An antibody Fv against a DUF732 domain-containing protein

The target was a DUF732 domain-containing protein from an unclassified Nyceiraevirus, possibly one domain of it: MTACSSESEPVATTTVTESAAPSTWSSAAQDQTFLAQVELIDEFSSTSRASKIDMGRNVCVGYEQGKQMGVLQILIEEYNADAAASFMHAATSVYCPEHLR

The starting design was an antibody Fv: VH: QVQLVQSGAEVKKPGSSVKVSCKASGGTFSNDKISWVRQAPGQGLEWMGSIYRAKGTINYAQKFQGRVTITADESTSTAYMELSSLRSEDTAVYYCARKEFKRFNHWGQGTLVTVSS VL: DIQMTQSPSSVSASVGDRVTITCRASQGIDEYLNWYQQKPGKAPKLLIYAADFLQSGVPSRFSGSGSGTDFTLTISSLQPEDFATYYCQQGKTGNTFGQGTKVEIK

Backbone model:
């Protein structure tokens, strides 16, 4: 069950290889940016930084596998709908903005 | 960040009860989302129950329903598991563990409870 | 309760071998399946969660797969420190552990 992966409507300039797999610099910067956003969500204050990063990156793995709703449900069950939505948005915007609406 | 420190070993007589504590450090509600898992000598892991106060739920494994009580004391950041009507087969190491994102990613050191006459 | 059955109960393997452990649920649990490693006298350590997500700090030689009822933990190249007992655990309804698989090196 993959996310609907219809090609986005390309506007000429963005079909360049998105494969620019981030260097080590890119990954560390992403993690710091993500943590800064999640640290604004009080419900996650007792969750370790490593667990936040792991789950944040797994949001995007979930999208790639069509499991994003399962990830969201885990977050809703553990926290609440508002916190879950904020976490999903932070993770998506930092790690996989192509899935952001 | 979260540390779970359990009470010390206990020796109990059959028919009595035991109450194991699990003190959590590391911030607000650190004693929430606690589960209790036991392991008899040479045996596997056995989930007993969980408390998730933020969701207003306490869940017990069917095997322990009626004998186990899980509670938490916010003022001391401590969770408790009480097992009543002890039998020799309840001899085990009892672990507390915190569940985040549907996985047990933090564990206490374990508490040996020995039930013997 | 959901029953979890692991296979095999034990395995003897040499360093460098590929080791595969399976876990079957008595009913569907989607991807809510975790794997733990436990060494004698220690609390369990999380390796894999949600069937195939590697826990931070766990070596990449560990991997998980499966969904629904059938799940697999794979150690691609067994190391001396992998001598342990491995447990699966479902987290969809309640929390049920498999009976464990002891991995012996030699």
């Amino acid at each position: 069950m993959t996310a609907c992966s219809s090609e986005s409507e390309p506007v000429a300039t963005t079909t360049v290889t998105e494969s620019a797999a981030p260097s080590t610099w890119s990954s560390a910067a992403q993690d710091q940016t993500f943590l800064a956003q999640v640290e604004l969500i009080d419900e996650f204050s007792s969750t370790s930084r490593a667990s936040k990063i792991d789950m944040g990156r797994n949001v995007c793995v979930g999208y790639e596998q069509g499991k994003q709703m399962g990830v969201l449900q885990i977050l809703i069950e553990e926290y609440n709908a508002d916190a879950a939505a904020s976490f999903m948005h932070a993770a998506t915007s930092v790690y996989c903005p192509e899935h952001l609406r | 960040q979260v540390q779970l420190v359990q009470s010390g070993a206990e020796v109990k007589k059959p028919g009595s009860s035991v109450k194991v504590s699990c003190k959590a450090s590391g911030g607000t509600f650190s004693n929430d989302k606690i589960s209790w898992v036991r392991q008899a000598p040479g045996q596997g892991l056995e989930w007993m129950g969980s408390i998730y106060r933020a969701k207003g739920t306490i869940n017990y494994a069917q095997k322990f329903q009626g004998r186990v009580t899980i509670t938490a004391d916010e003022s001391t950041s401590t969770a408790y598991m009480e097992l009543s009507s002890l039998r020799s087969e309840d001899t085990a190491v009892y672990y507390c563990a915190r569940k985040e994102f549907k996985r047990f990613n933090h564990w206490g050191q374990g508490t040996l409870v020995t039930v013997s006459s | 309760d959901i029953q979890m059955t692991q296979s095999p109960s034990s395995v003897s393997a040499s360093v460098g071998d590929r080791v595969t452990i399976t876990c079957r649920a008595s009913q569907g649990i989607d991807e809510y399946l975790n794997w733990y490693q436990q060494k004698p006298g220690k609390a369990p350590k999380l390796l894999i969660y949600a069937a195939d997500f590697l826990q931070s700090g766990v070596p990449s030689r560990f991997s998980g797969s499966g969904s629904g009822t059938d799940f697999t933990l794979t150690i691609s190249s067994l190391q001396p420190e992998d001598f342990a007992t491995y447990y699966c655990q479902q987290g969809k309804t309640g929390n049920t552990f498999g009976q464990g698989t002891k991995v012996e090196i030699k």

All structures and binding changes described here were computed, and none was measured. H: and L: mark the binder's heavy and light chains, each numbered sequentially, and unprefixed residues belong to the target.

At the start, H:Phe101 in CDR-H3 lay against loop residue Thr47 and helical residues Ser51, Met55, Leu75 and Tyr79. H:Lys33 and H:Lys102 formed salt bridges with Glu78 and Glu77, respectively. On the light chain, L:Tyr32 touched Ile74, L:Tyr49 and L:Phe53 met Asn58, and L:Asp52 paired with Lys67.

The first mutant combined L:E31Y and L:Y32L in CDR-L1, and its predicted binding was stronger. The glutamate had made no lasting contact, whereas L:Tyr31 rested on Gly70, where the lack of a side chain may leave room for a ring. L:Leu32 kept the contact with Ile74 and added Gln73. The pair, whose contributions could not be separated, became the working design.

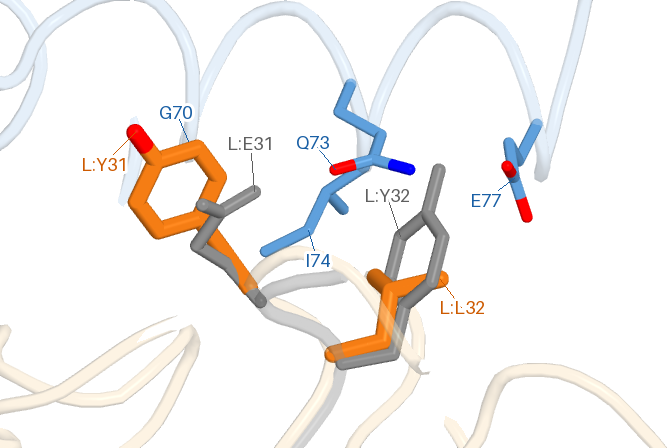
L:E31Y and L:Y32L near Gly70, Gln73 and Ile74, with the old binder overlaid on the new pose, old side chains gray, new ones orange and target residues blue. Each close-up shows one of several predicted models, with close polar atoms joined by dashes; a bond that most other predictions lack is treated as absent in the text.

H:E100Y in CDR-H3 was computed to be highly unfavorable and was discarded. The glutamate had hydrogen-bonded to Ser51 and to both the side chain and backbone of Ser48. Tyrosine yielded no reliable pose, perhaps because a bulky ring could not replace the carboxylate among these polar groups.

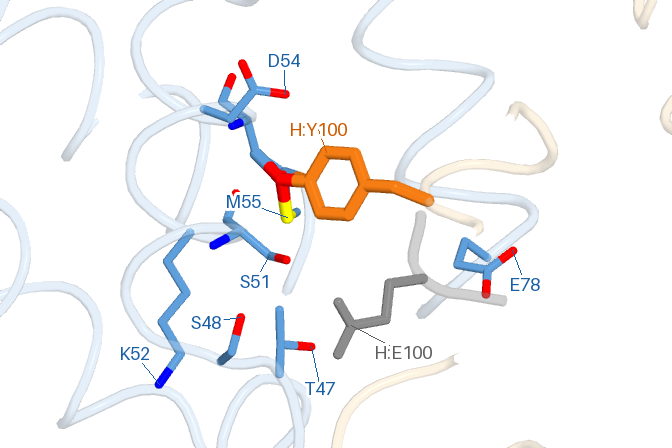
H:E100Y beside Thr47, Ser48 and Ser51.

Pairing H:R98V in CDR-H3 with L:F53I in CDR-L2 was predicted to be harmful. Valine lost the arginine's hydrogen bond to the Ser46 backbone. Isoleucine reached only Lys67, where the phenylalanine had also covered Asn58, Val61, Gly62 and Val71. The pose moved, and H:Glu100 lost its bonds to Ser48. Neither substitution was kept.

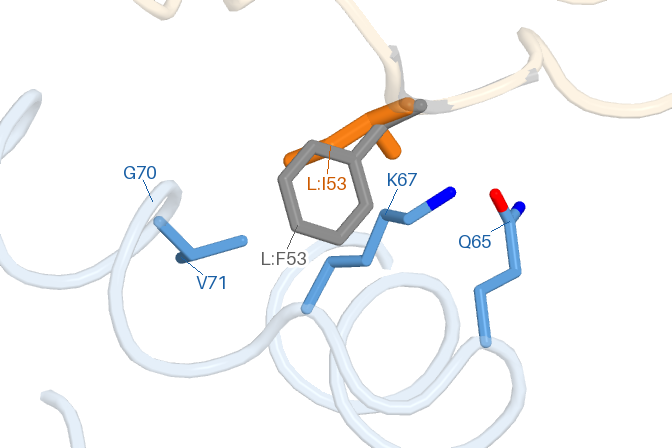
L:F53I near Lys67 and Val71, with the old binder overlaid on the new pose.

L:Q55L in CDR-L2 and L:G91S in CDR-L3 were together predicted to stabilize the complex, and both entered the working design. Leucine settled against Asp54, which glutamine had only grazed. Position 91 made no persistent target contact either way, though an indirect effect remained possible. Nearby, L:Tyr31 and the L:Ala50 backbone engaged Lys67.

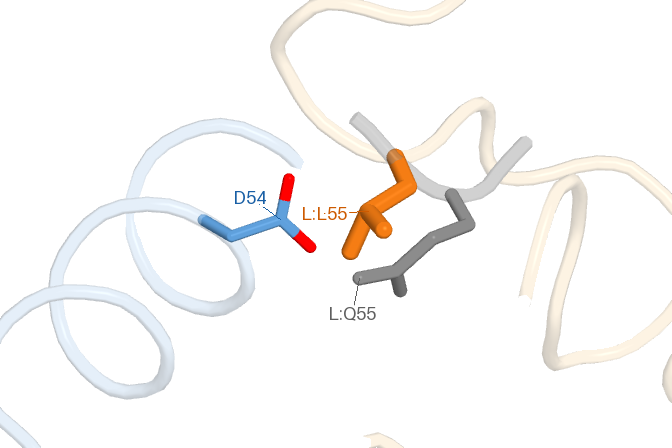
L:Q55L beside Asp54.

With H:T28G in CDR-H1 and L:A50P in CDR-L2, predicted binding was much weaker, so both were dropped. Glycine gave up only a glancing contact with Ser45 and Ser46. Proline touched Ile74, but the alanine's backbone hydrogen bond to Lys67 disappeared, as did L:Tyr31's contact there. Proline's constrained backbone may have disturbed the loop, although glycine's flexibility could also have mattered.

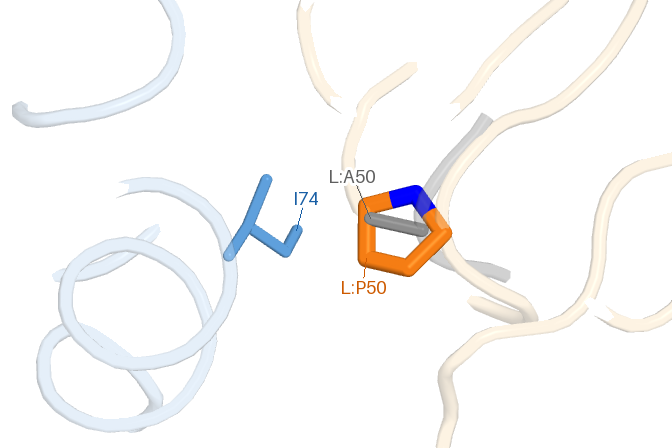
L:A50P beside Ile74.

H:E100M was predicted to destabilize the complex severely and was rejected. Methionine touched Ser51 but made none of the glutamate's hydrogen bonds. The binder shifted, breaking the salt bridge from H:Lys33 to Glu78. Taken with the tyrosine mutant, this suggested that the carboxylate helped hold the heavy chain in place.

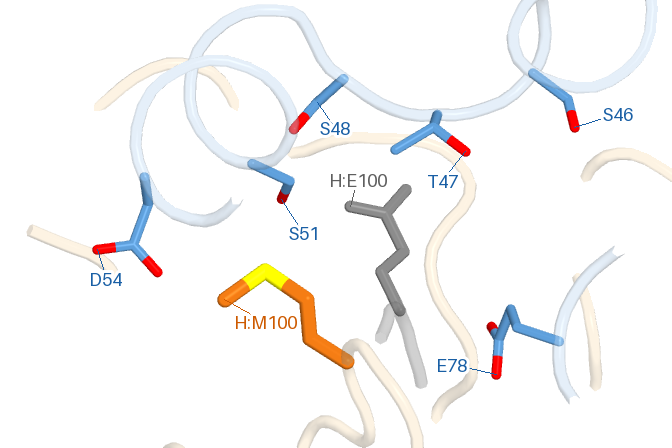
H:E100M near Thr47, Ser48 and Ser51.

H:F101H in CDR-H3 was computed to be strongly unfavorable, and the phenylalanine stayed. It had occupied a largely hydrophobic pocket that included Phe44, Met55, Leu75, Tyr79 and Phe87. Histidine produced no trustworthy pose, and its smaller, more polar ring was probably a poor match for that lining.

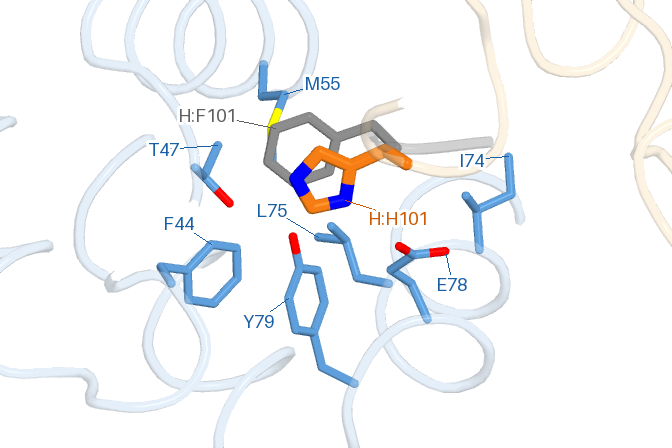
H:F101H among Phe44, Met55, Leu75 and Tyr79.

L:K92R in CDR-L3 left predicted binding essentially unchanged and was not adopted. Arginine formed a salt bridge with Glu77, where lysine had shown no stable contact. Exposed ion pairs often gain little because both charges are already well hydrated, which may have applied here.

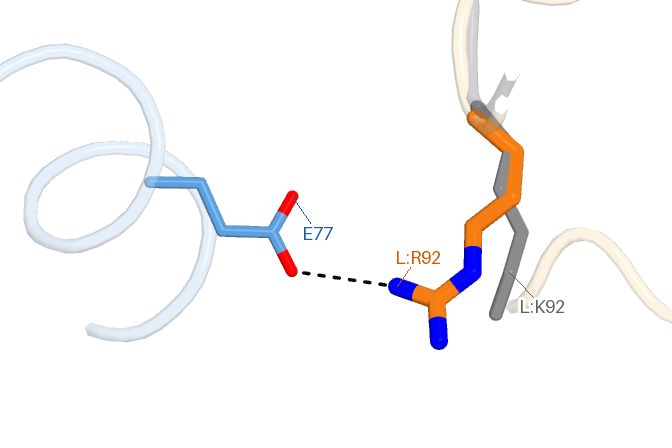
L:K92R beside Glu77.

The combination of H:F101R and L:Y31W was predicted to be very harmful and was set aside. It replaced the ring in the pocket and enlarged the one against Lys67, and no dependable pose emerged. Putting a charge into the hydrophobic pocket was the likelier problem, but tryptophan was not tested alone.

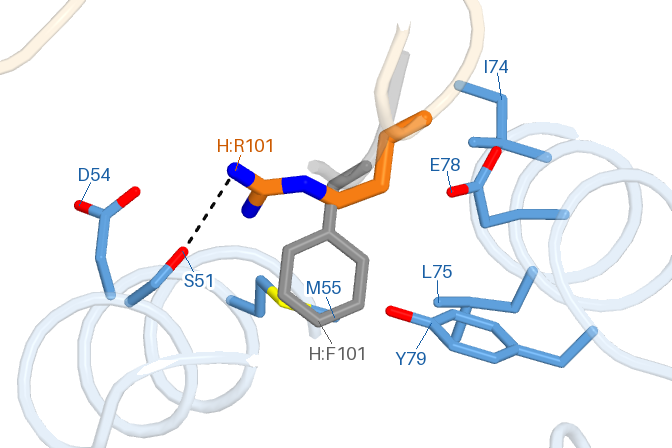
H:F101R near Met55, Leu75 and Tyr79.

For L:Y49N in the framework with L:F53Q in CDR-L2, predicted binding was far weaker. The tyrosine had hydrogen-bonded to Asp54 and Asn58 while leaning on Met55, and the phenylalanine had covered the patch around Val61 and Val71. The mutant could not be placed with confidence, plausibly because amides lacked the rings' broad surfaces. Both aromatics were retained.

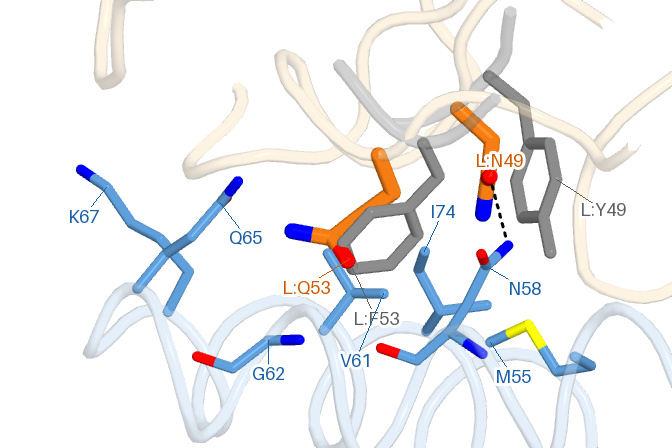
L:Y49N and L:F53Q near Met55, Asn58, Val61 and Lys67.

L:D52A in CDR-L2 was computed to be favorable and joined the working design. Aspartate had made a salt bridge with Lys67 and a hydrogen bond to Gln65, while alanine simply packed against Lys67. Elsewhere, H:Phe101 gained Ile74 and L:Asp30 engaged Gln73, though some heavy-chain hydrogen bonds were lost. The aspartate's interactions may not have repaid the cost of shedding its water.

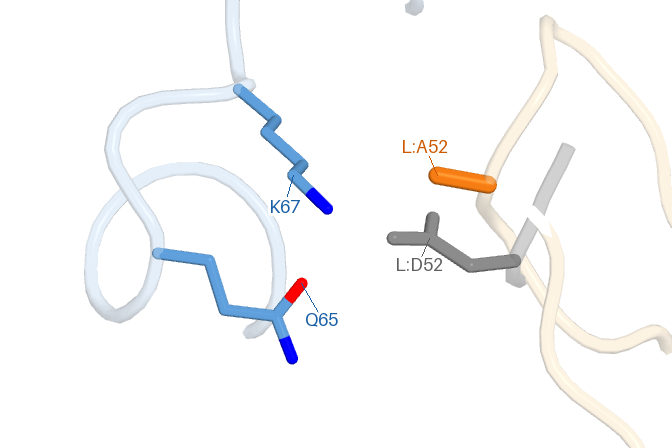
L:D52A beside Gln65 and Lys67.

H:F101I together with L:F53W was predicted to destabilize the complex greatly, and neither was carried forward. Isoleucine remained against Met55, Ile74 and Tyr79 but no longer reached Phe44, Leu75 or Phe87. Tryptophan touched the same residues as L:Phe53 had. This pointed to an underfilled pocket, without excluding a cost from the larger light-chain ring.

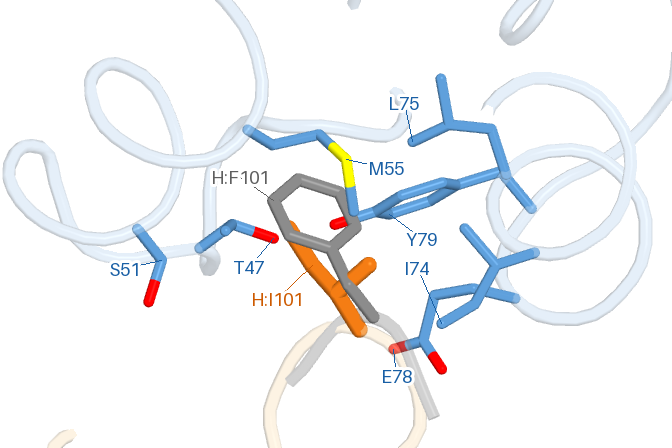
H:F101I near Met55, Ile74, Leu75 and Tyr79.

H:K55S in CDR-H2 was predicted to be harmless but offered no gain, so lysine remained. Serine lost the hydrogen bond to the Glu78 backbone and made no replacement, suggesting that this bond contributed little.

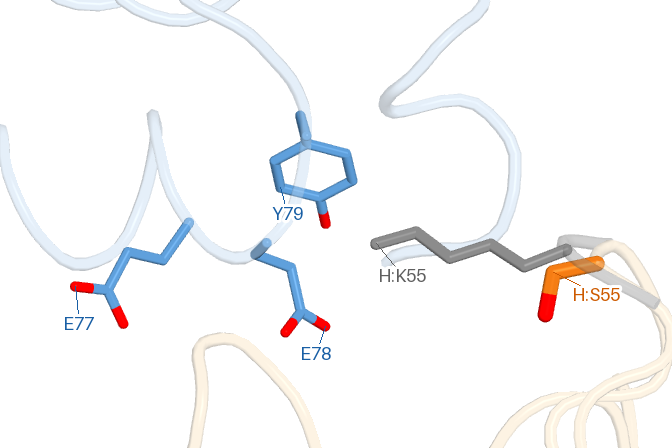
H:K55S near Glu77, Glu78 and Tyr79.

H:F29Y in CDR-H1 with H:H106T in CDR-H3 was computed to be about neutral, and the working design stood. Tyrosine made firmer contact with Ser46, while threonine lost the histidine's faint contacts with Ser48 and Ser51. Either both effects were small or they cancelled.

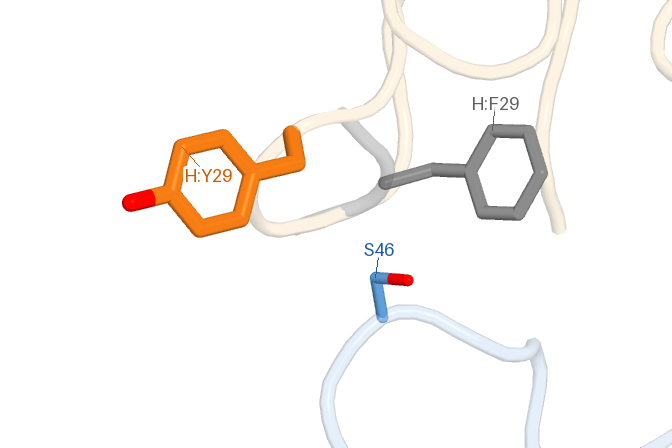
H:F29Y beside Ser46, with the old binder overlaid on the new pose.

The CDR-H3 pair H:K102L and H:N105D gave much weaker predicted binding and was not kept. Leucine preserved the packing against Ile74, Glu77 and Glu78 but could not form the Glu77 salt bridge. Aspartate maintained the asparagine's hydrogen bond to Ser51. Both substitutions made the loop more negative, which probably suited this acidic surface poorly.

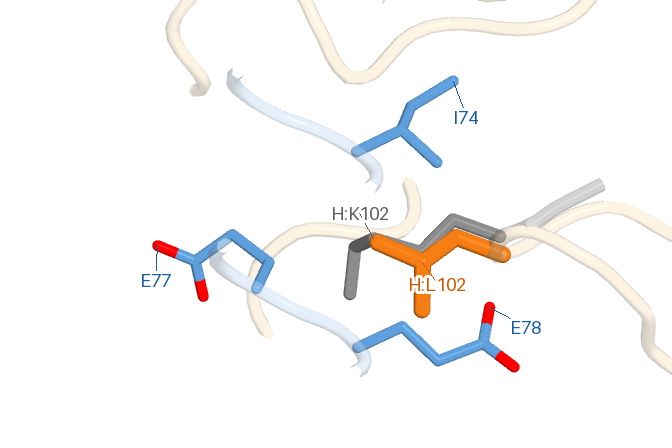
H:K102L beside Ile74, Glu77 and Glu78.

L:Y31T with L:F53S was computed to be very unfavorable, and both were discarded. Threonine only brushed Gly70, on which tyrosine had rested, and serine retained just traces of the phenylalanine's contacts, at Asn58 and Val71. Neighboring L:Ala50 and L:Ala52 also lost packing. The short polar side chains apparently left this face poorly covered.

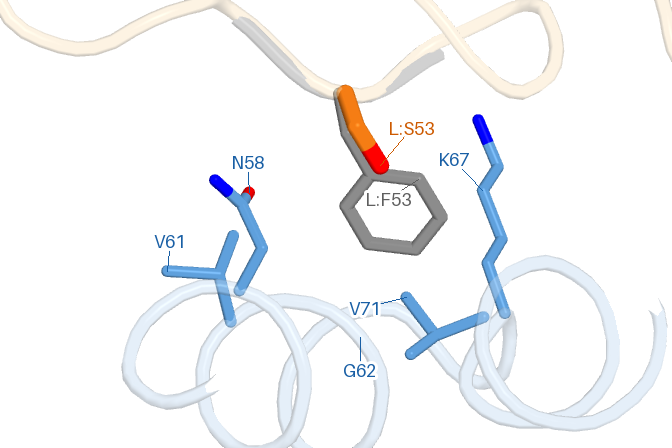
L:F53S near Asn58, Val61, Gly62, Lys67 and Val71.

H:K33Y in CDR-H1 with H:K102I in CDR-H3 was predicted to be harmful and was rejected. The lysines' salt bridges to Glu78 and Glu77 vanished, and the binder took a different pose, with tyrosine against the target's His89 and Leu100 and isoleucine making no consistent contact. The charges may have helped orient the binder.

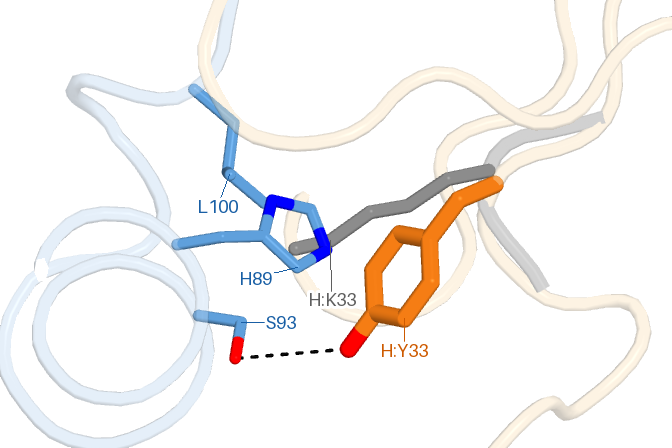
H:K33Y near His89 and Leu100, with the old binder overlaid on the new pose.

The best design overall carried L:E31Y, L:Y32L, L:D52A, L:Q55L and L:G91S with an unchanged heavy chain. It had a confidently modelled interface and far stronger predicted binding than the start: VH: QVQLVQSGAEVKKPGSSVKVSCKASGGTFSNDKISWVRQAPGQGLEWMGSIYRAKGTINYAQKFQGRVTITADESTSTAYMELSSLRSEDTAVYYCARKEFKRFNHWGQGTLVTVSS VL: DIQMTQSPSSVSASVGDRVTITCRASQGIDYLLNWYQQKPGKAPKLLIYAAAFLLSGVPSRFSGSGSGTDFTLTISSLQPEDFATYYCQQSKTGNTFGQGTKVEIK

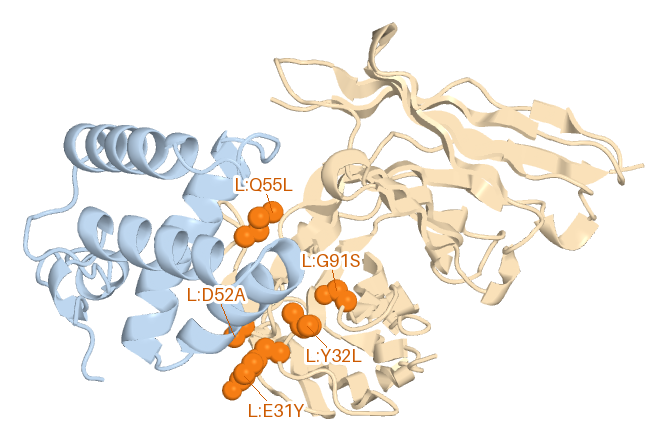
The final complex, with the target pale blue, the binder pale orange and side chains that differ from the start as orange spheres.

For this target, the predictions favored two CDR-H3 anchors, each supported by single substitutions. One was H:Glu100, accepting hydrogen bonds from Ser48 and Ser51. The other was H:Phe101, a nonpolar ring filling the pocket formed by Phe44, Met55, Leu75, Tyr79 and Phe87. Paired substitutions gave less direct support for positive charges at H:33 and H:102, facing Glu78 and Glu77.

On the light chain, the predictions favored close packing along the helices: tyrosine at L:49 by Asp54 and Asn58, phenylalanine at L:53 over Val61 and Val71, and tyrosine at L:31 on Gly70. These rings were only ever changed alongside another residue. Alanine suited L:52, and leucines at L:32 and L:55 belonged to favorable pairs.

The predictions argued against replacing either anchor, making CDR-H3 more negative, or trading the light-chain rings for smaller side chains. They also cautioned against valuing every polar contact, since a new salt bridge at L:92 brought no computed gain and the design improved when the one at L:52 was removed.